# Substitutions in an antibody Fv against an EthD domain-containing protein

The target was an EthD domain-containing protein from leotiomyceta.

Target sequence, possibly a single domain: MPSYVTVVYPQGAKFNKDYYKSTHMPLVEAKWKQYGLKSWKVLYLPDDAPYTVEAILEFDNIGEFQTAASSPEAKEVLGDIENFSDKQPVIIAGDVAYSG

Starting Fv, with heavy (HC) and light (LC) chains each numbered sequentially: VH: DVQLQESGPSLVKPSQTLSLTCSVTGDSSRIDYLSWIRKFPGNRLEYMGYVLFFGPPIYNPSLKSRISITRDTSKNQYYLDLNSVTTEDTATYYCANDLNGYWGQGTLVTVSA VL: DIVLTQSPATLSVTPGNSVSLSCRASQSVSYYLHWYQQKSHESPRLLIKYATTRASGIPSRFSGSGSGTDFTLSINSVETEDFGMYFCQQSNSFPDTFGGGTKLEIK

All structures and effects on binding described here were computed, and none was measured.

## 1. HC p.Phe54Ile

After HC p.Phe54Ile, predicted affinity was lower than for the starting design, which was retained. In CDR-H2, the phenylalanine had lain against target Ala69, Leu78 and Ile91. Isoleucine kept Ile91 and reached target Phe65, but gave up the others. A branched side chain probably covered this nonpolar patch less well than a flat ring, and a new salt bridge from LC Lys49 to target Glu82 did not compensate.

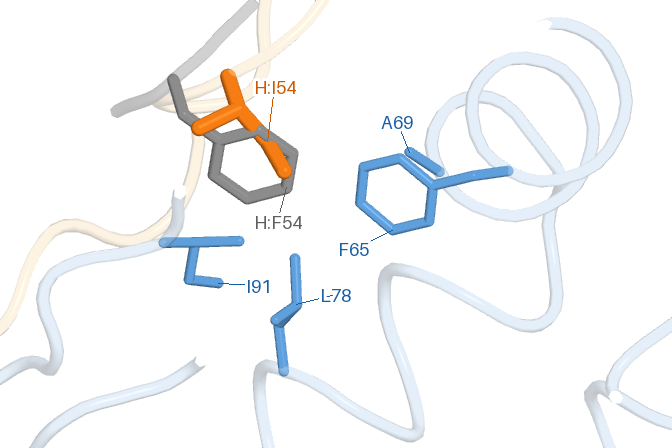
HC p.Phe54Ile with target Phe65, Ala69, Leu78 and Ile91, showing the old side chain in gray, the new one in orange and target residues in blue. Dashes in these pictures mark polar contacts in a single prediction; the text goes by what most predictions agree on, which may be fewer bonds.

## 2. HC p.Tyr33Arg/p.Tyr50Phe

As a result of HC p.Tyr33Arg/p.Tyr50Phe, predicted affinity fell sharply. Both tyrosines, in CDR-H1 and CDR-H2 respectively, had rested against target Lys75. The candidate could not be placed reliably on the target, so its contacts could not be read. An arginine beside a lysine could be repulsive, but the two substitutions were not tested separately.

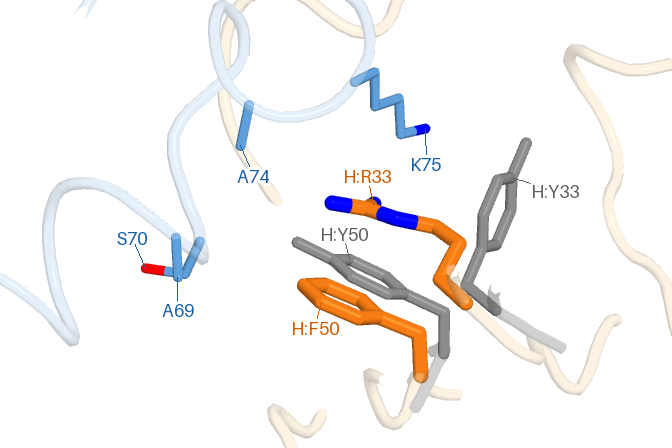
HC p.Tyr33Arg/p.Tyr50Phe with target Ala69, Ser70, Ala74 and Lys75.

## 3. HC p.Pro56Leu

Introducing HC p.Pro56Leu raised predicted affinity, making this the best design so far. The CDR-H2 proline had made no consistent contact, whereas leucine grazed target Ala69. HC Leu52 also settled against that alanine, while HC Phe54 withdrew from it and from target Leu78. With so little direct contact, the benefit may have come from letting the loop readjust once the proline was gone.

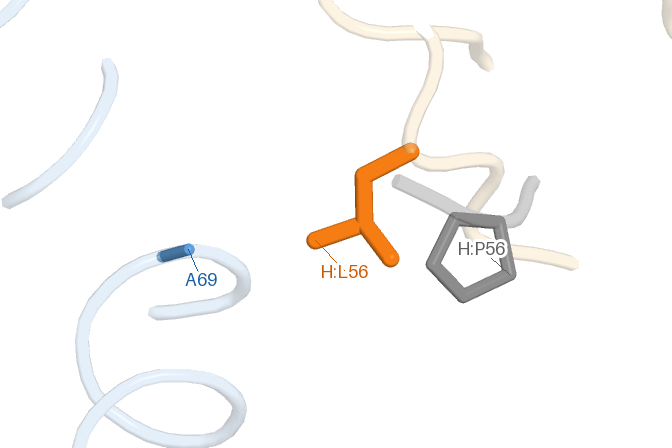
HC p.Pro56Leu with target Ala69.

## 4. HC p.Leu52Asn

HC p.Leu52Asn was predicted to be affinity-reducing. This CDR-H2 leucine had sat against target Ala69, and asparagine only brushed Ala69 and Ser70. The Fv shifted, and HC Phe53 lost its hold on target Gln88 and Pro89. A polar amide is a poor partner for an alanine methyl group, and the leucine may also have helped position the loop.

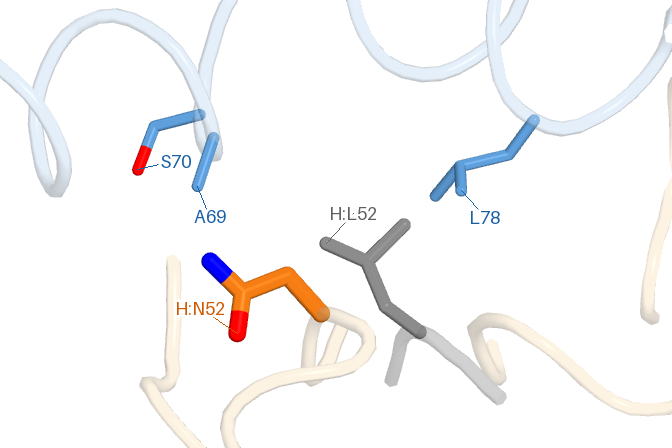
HC p.Leu52Asn with target Ala69, Ser70 and Leu78.

## 5. HC p.Ser29Phe/p.Asp32Val

With HC p.Ser29Phe/p.Asp32Val, predicted binding came out stronger than for the best design so far, and both CDR-H1 substitutions were carried forward. Position 29 kept its backbone hydrogen bond to target Gln88, while the new ring spread over target Glu82, Ser85, Asp86 and Lys87. At position 32, aspartate had only skimmed the surface around target Leu78, and valine made close contact with that leucine.

In CDR-H3, HC Asn100 gained hydrogen bonds to target Glu82 and the Gly79 backbone, and HC Tyr102 also bonded to that glutamate. Extra buried surface and removal of a charge beside a leucine were both plausible contributors, but their shares could not be separated.

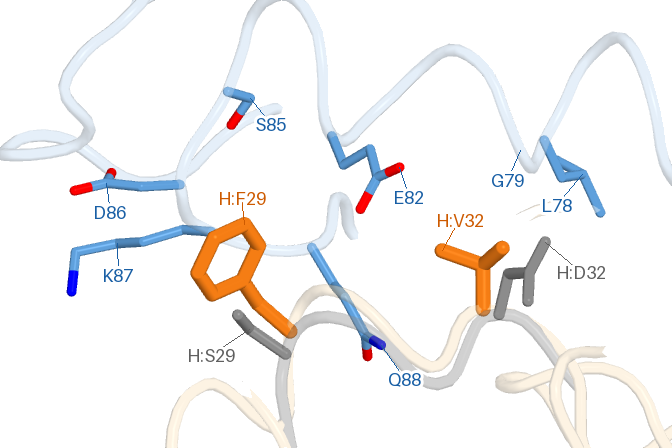
HC p.Ser29Phe/p.Asp32Val with target Leu78, Gly79, Glu82 and Ser85 through Gln88.

## 6. HC p.Tyr33Thr/p.Phe53Arg

After HC p.Tyr33Thr/p.Phe53Arg, computed affinity was far lower. The tyrosine had flanked target Lys75, and the phenylalanine had covered target Gln88, Pro89 and Ile91. No trustworthy arrangement of the complex emerged. Exchanging these rings for a small polar group and a charged one probably removed useful packing, though neither change could be blamed individually.

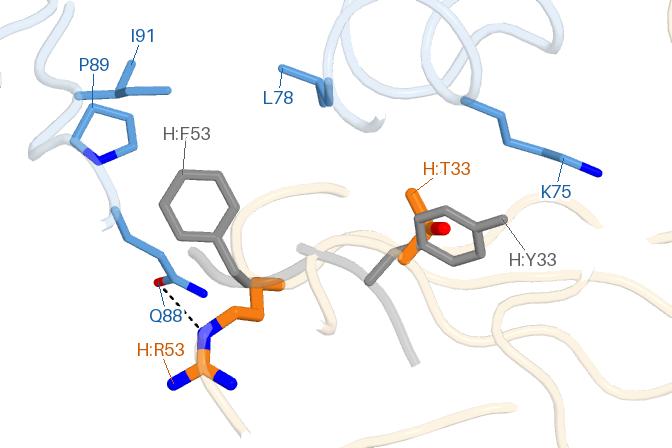
HC p.Tyr33Thr/p.Phe53Arg with target Lys75, Leu78, Gln88, Pro89 and Ile91.

## 7. LC p.Asn92Gly

As a result of LC p.Asn92Gly, predicted affinity increased, and this candidate became the best design so far. Both residues at this CDR-L3 position made only glancing contact with target Pro72, although LC Tyr31 now leaned against target Glu76. Glycine may have given the neighboring loops room to settle, but its own contacts did not explain the gain.

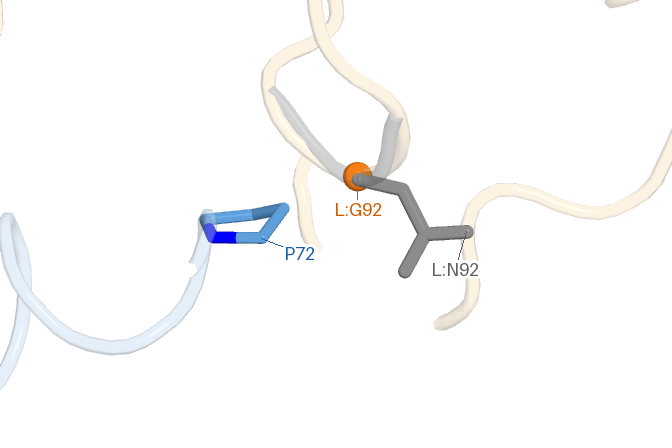
LC p.Asn92Gly with target Pro72.

## 8. LC p.Tyr31Arg

Introducing LC p.Tyr31Arg lowered predicted affinity. The CDR-L1 tyrosine had hydrogen-bonded to target Lys31 and Glu76 while lying along the glutamate. Arginine formed a salt bridge with Glu76 but brought its positive charge close to target Lys31. A hydroxyl can both donate and accept hydrogen bonds, which probably suited this site of mixed charge better.

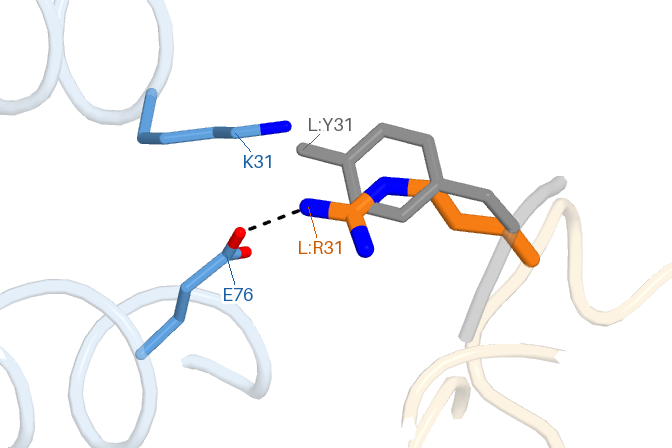
LC p.Tyr31Arg with target Lys31 and Glu76.

## 9. HC p.Phe53Leu

HC p.Phe53Leu was computed to be strongly affinity-reducing. The CDR-H2 ring had spanned target Gln88, Pro89 and Ile91, where a loop runs into a strand, and leucine reached only the proline. HC Phe54 regained target Ala69 without making up the loss. Hydrophobicity alone seemed insufficient here, with the breadth of the ring likely to matter.

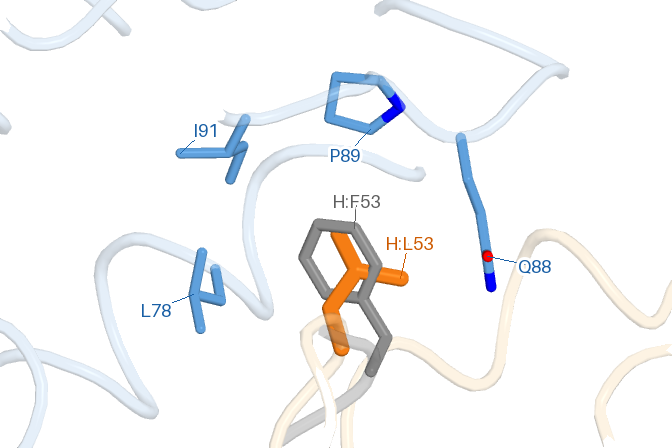
HC p.Phe53Leu with target Leu78, Gln88, Pro89 and Ile91.

## 10. HC p.Asp98Gly/LC p.Tyr31Arg

With HC p.Asp98Gly/LC p.Tyr31Arg, modelled binding came out far weaker than for the best design so far. Glycine removed the salt bridge from CDR-H3 to target Lys75, although HC Leu99 moved against that lysine. The arginine again paired with target Glu76 close to target Lys31. Since the drop exceeded that for the arginine alone, the aspartate appeared to contribute, probably through its charge pairing.

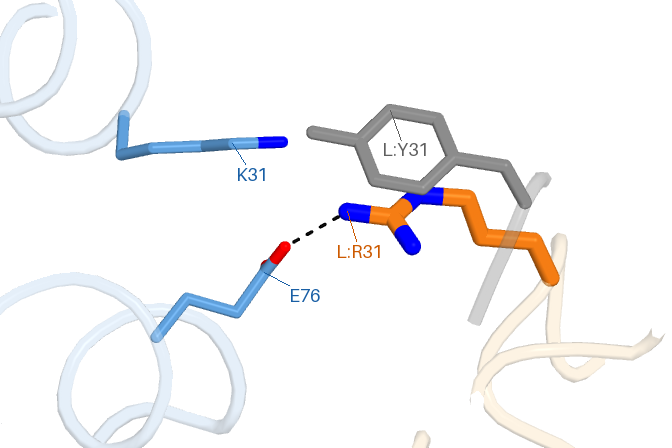
The LC p.Tyr31Arg substitution of this candidate with target Lys31 and Glu76.

## 11. LC p.Ser91Glu

After LC p.Ser91Glu, predicted affinity was lower. The CDR-L3 serine had just reached target Pro72 and Lys75, whereas glutamate pressed against both and formed a salt bridge with the lysine. Meanwhile, HC Asn100 left target Gly79 and HC Phe29 left target Ser85. The lysine was already paired with HC Asp98 and LC Asp96, so another carboxylate may have cost more in crowding and desolvation than it returned.

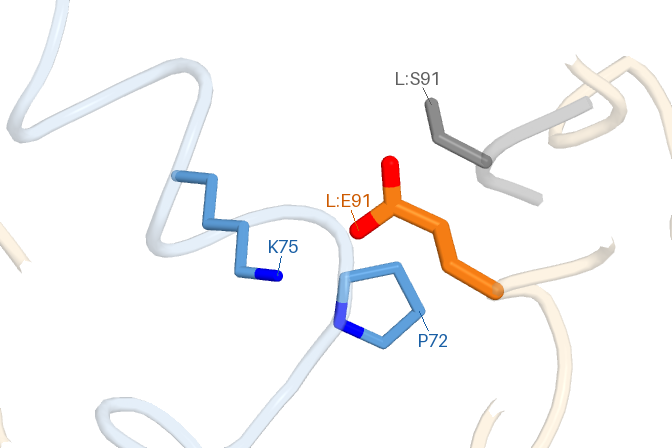
LC p.Ser91Glu with target Pro72 and Lys75.

## 12. HC p.Phe54Pro

As a result of HC p.Phe54Pro, computed affinity decreased steeply. The ring's contact with target Ile91 disappeared, and proline made no lasting replacement. Target Gln88 traded its interactions with HC Phe29 and Phe53 for hydrogen bonds to HC Ser28 and Arg71, and LC Tyr31 lost its hydrogen bond to target Glu76. Besides removing nonpolar surface, proline may have distorted CDR-H2.

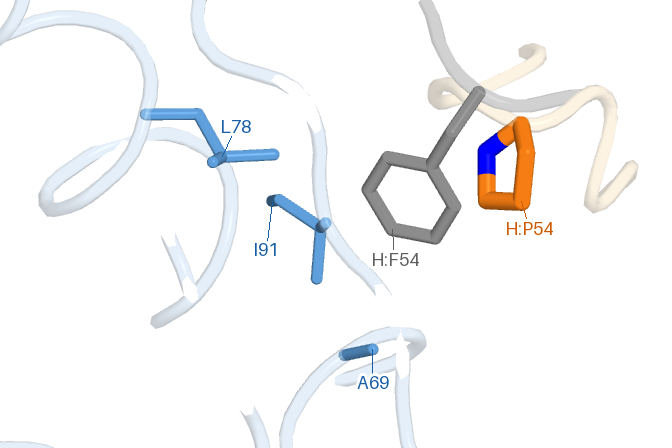
HC p.Phe54Pro with target Ala69, Leu78 and Ile91.

## 13. HC p.Ile58Tyr

Introducing HC p.Ile58Tyr reduced the expected affinity. Both side chains at this CDR-H2 position rested on target Ser70, so the local contact offered no explanation. Farther away, LC Tyr32 gained contacts with target Pro72 and Glu73, while HC Asn100 lost target Gly79 and Glu82. The bulkier residue may have changed how the other loops met the target.

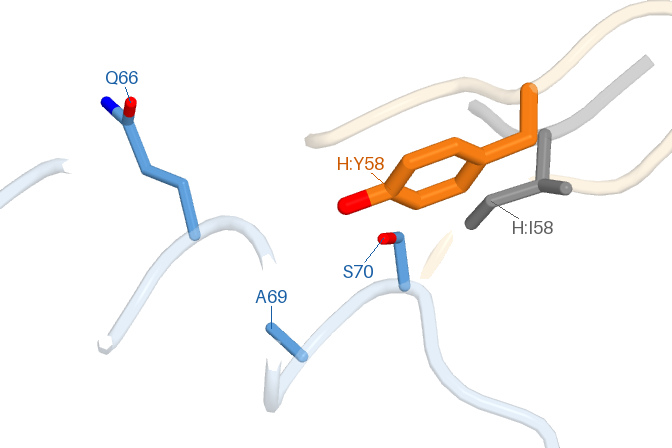
HC p.Ile58Tyr with target Gln66, Ala69 and Ser70.

## 14. HC p.Leu34Trp/p.Phe53Leu

The prediction classed HC p.Leu34Trp/p.Phe53Leu as affinity-reducing. In CDR-H1, tryptophan lightly touched target Gln88, where leucine had made no regular contact. The new leucine at position 53 held target Pro89 and Ile91 but lost Gln88, and HC Phe54 gained target Phe65 and Ala69. The loss was milder than with HC p.Phe53Leu alone, suggesting that tryptophan partly compensated.

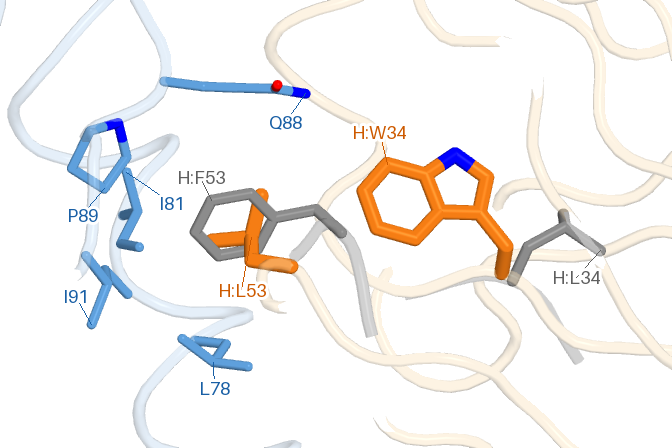
HC p.Leu34Trp/p.Phe53Leu with target Leu78, Ile81, Gln88, Pro89 and Ile91.

## 15. HC p.Phe54Pro/p.Asp98Gly

With HC p.Phe54Pro/p.Asp98Gly, predicted binding came out much weaker than for the best design so far. Proline scarcely reached target Ile91, which the ring had covered, and glycine abolished the aspartate's salt bridge to target Lys75. Contacts around target Gln88 rearranged much as with the proline alone. That substitution had already been very costly, so the glycine's share remained unclear.

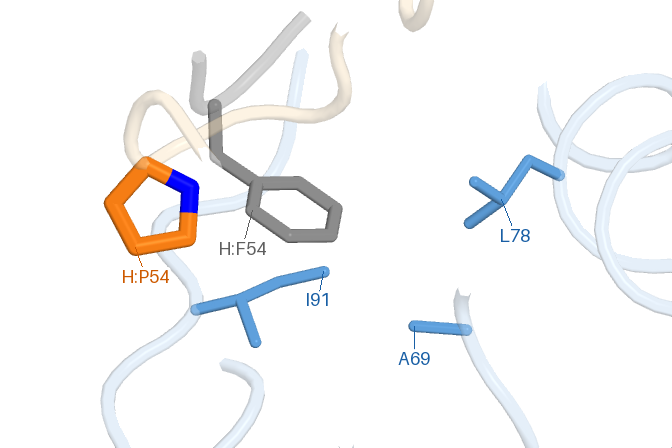
The HC p.Phe54Pro substitution of this candidate with target Ala69, Leu78 and Ile91.

## 16. HC p.Tyr102Leu

After HC p.Tyr102Leu, predicted affinity was about the same, and the substitution was not carried forward. The CDR-H3 tyrosine had lain against target Glu82 and hydrogen-bonded to it, whereas leucine made no persistent contact. Either that interaction was worth little, or gains elsewhere offset it: HC Phe53 met target Leu78, and LC Tyr32 met target Pro72 and Glu76.

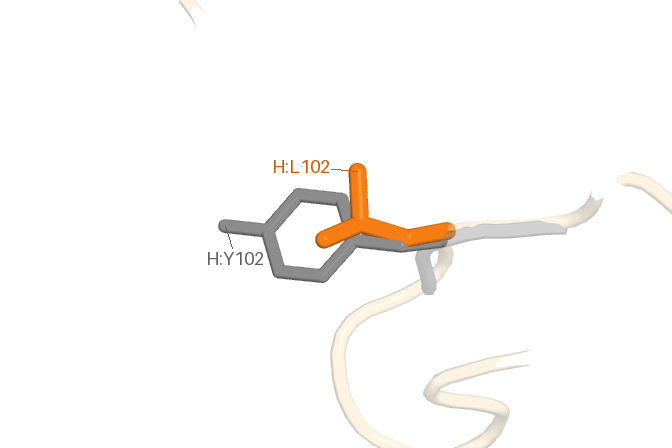
HC p.Tyr102Leu, with the old binder laid onto the new pose and no target residue close enough to draw.

## 17. HC p.Ile31Phe

As a result of HC p.Ile31Phe, modelled affinity dropped greatly. The isoleucine's backbone had hydrogen-bonded to target Gln88, and phenylalanine kept only a faint contact there. HC Leu52 also lost target Leu78, and HC Asn100 lost its bond to the target Gly79 backbone. Because the original contact ran through the main chain, the larger side chain probably did its harm by reshaping CDR-H1.

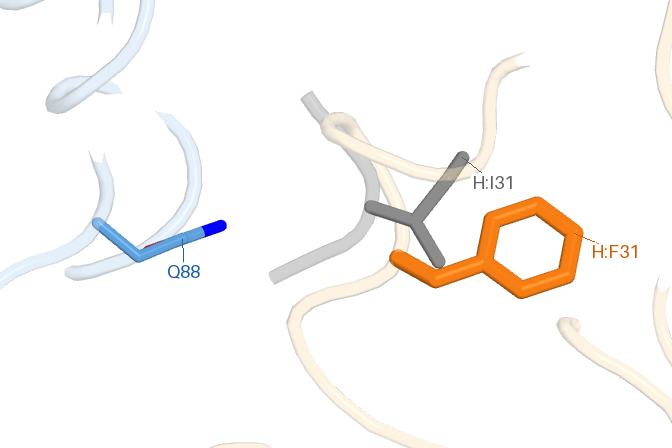
HC p.Ile31Phe with target Gln88.

## 18. HC p.Phe53Leu/LC p.Ser91Glu

Introducing HC p.Phe53Leu/LC p.Ser91Glu lowered predicted affinity by a wide margin. Leucine kept target Pro89 but lost Gln88 and Ile91. Glutamate turned the serine's light contact with target Lys75 into a salt bridge, while LC Tyr31 came away from target Glu76. Each substitution had been unfavorable alone, and combining them brought no rescue.

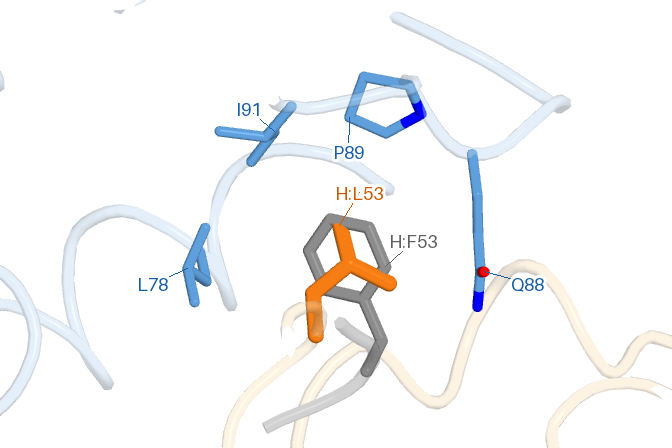
The HC p.Phe53Leu substitution of this candidate with target Leu78, Gln88, Pro89 and Ile91.

## The best design overall

Candidate 7 was the best overall, carrying HC p.Ser29Phe/p.Asp32Val/p.Pro56Leu and LC p.Asn92Gly. Its predicted binding was far stronger than that of the starting Fv, and its interface was modelled with confidence.

Final sequence: VH: DVQLQESGPSLVKPSQTLSLTCSVTGDSFRIVYLSWIRKFPGNRLEYMGYVLFFGLPIYNPSLKSRISITRDTSKNQYYLDLNSVTTEDTATYYCANDLNGYWGQGTLVTVSA VL: DIVLTQSPATLSVTPGNSVSLSCRASQSVSYYLHWYQQKSHESPRLLIKYATTRASGIPSRFSGSGSGTDFTLSINSVETEDFGMYFCQQSGSFPDTFGGGTKLEIK

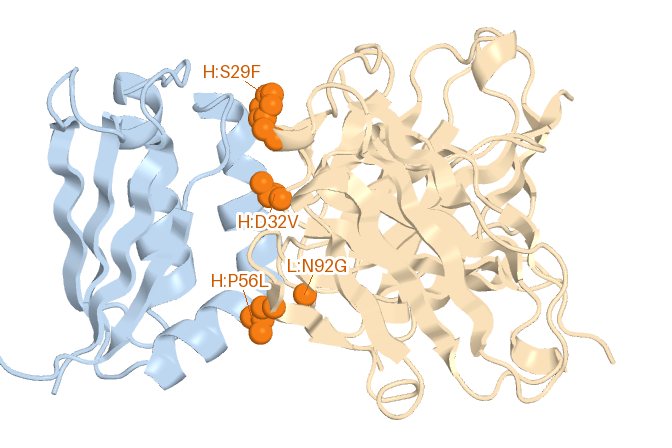
The whole final complex, with the target in pale blue, the binder in pale orange and side chains that differ from the start as orange spheres.

## What this target wanted from a binder

The predictions favored nonpolar heavy-chain coverage of target Ala69, Leu78 and the stretch from Gln88 to Ile91. Phenylalanine was preferred at HC 53 and 54, leucine at HC 52 and 56, and isoleucine over tyrosine at HC 58. HC Phe29 and Val32, favored as a pair, covered the target loop before Gln88 and target Leu78, respectively, while the backbones of HC Phe29 and Ile31 held target Gln88.

On the charged helical surface, the favored design surrounded target Lys75 with HC Tyr33, Tyr47 and Tyr50 and the carboxylates of HC Asp98 and LC Asp96. A neutral tyrosine at LC 31 bridged target Lys31 and Glu76, and small residues were preferred at LC 91 and 92. HC 102 tolerated leucine in place of tyrosine.

The predictions argued against replacing the CDR-H2 phenylalanines with smaller side chains, making HC 52 polar, putting aromatic bulk at HC 31 or 58, or removing HC Asp98. Both candidates that replaced HC Tyr33 fared very poorly, though each carried another substitution. New salt bridges did not pay where a like charge was already near, as with arginine at LC 31 and glutamate at LC 91.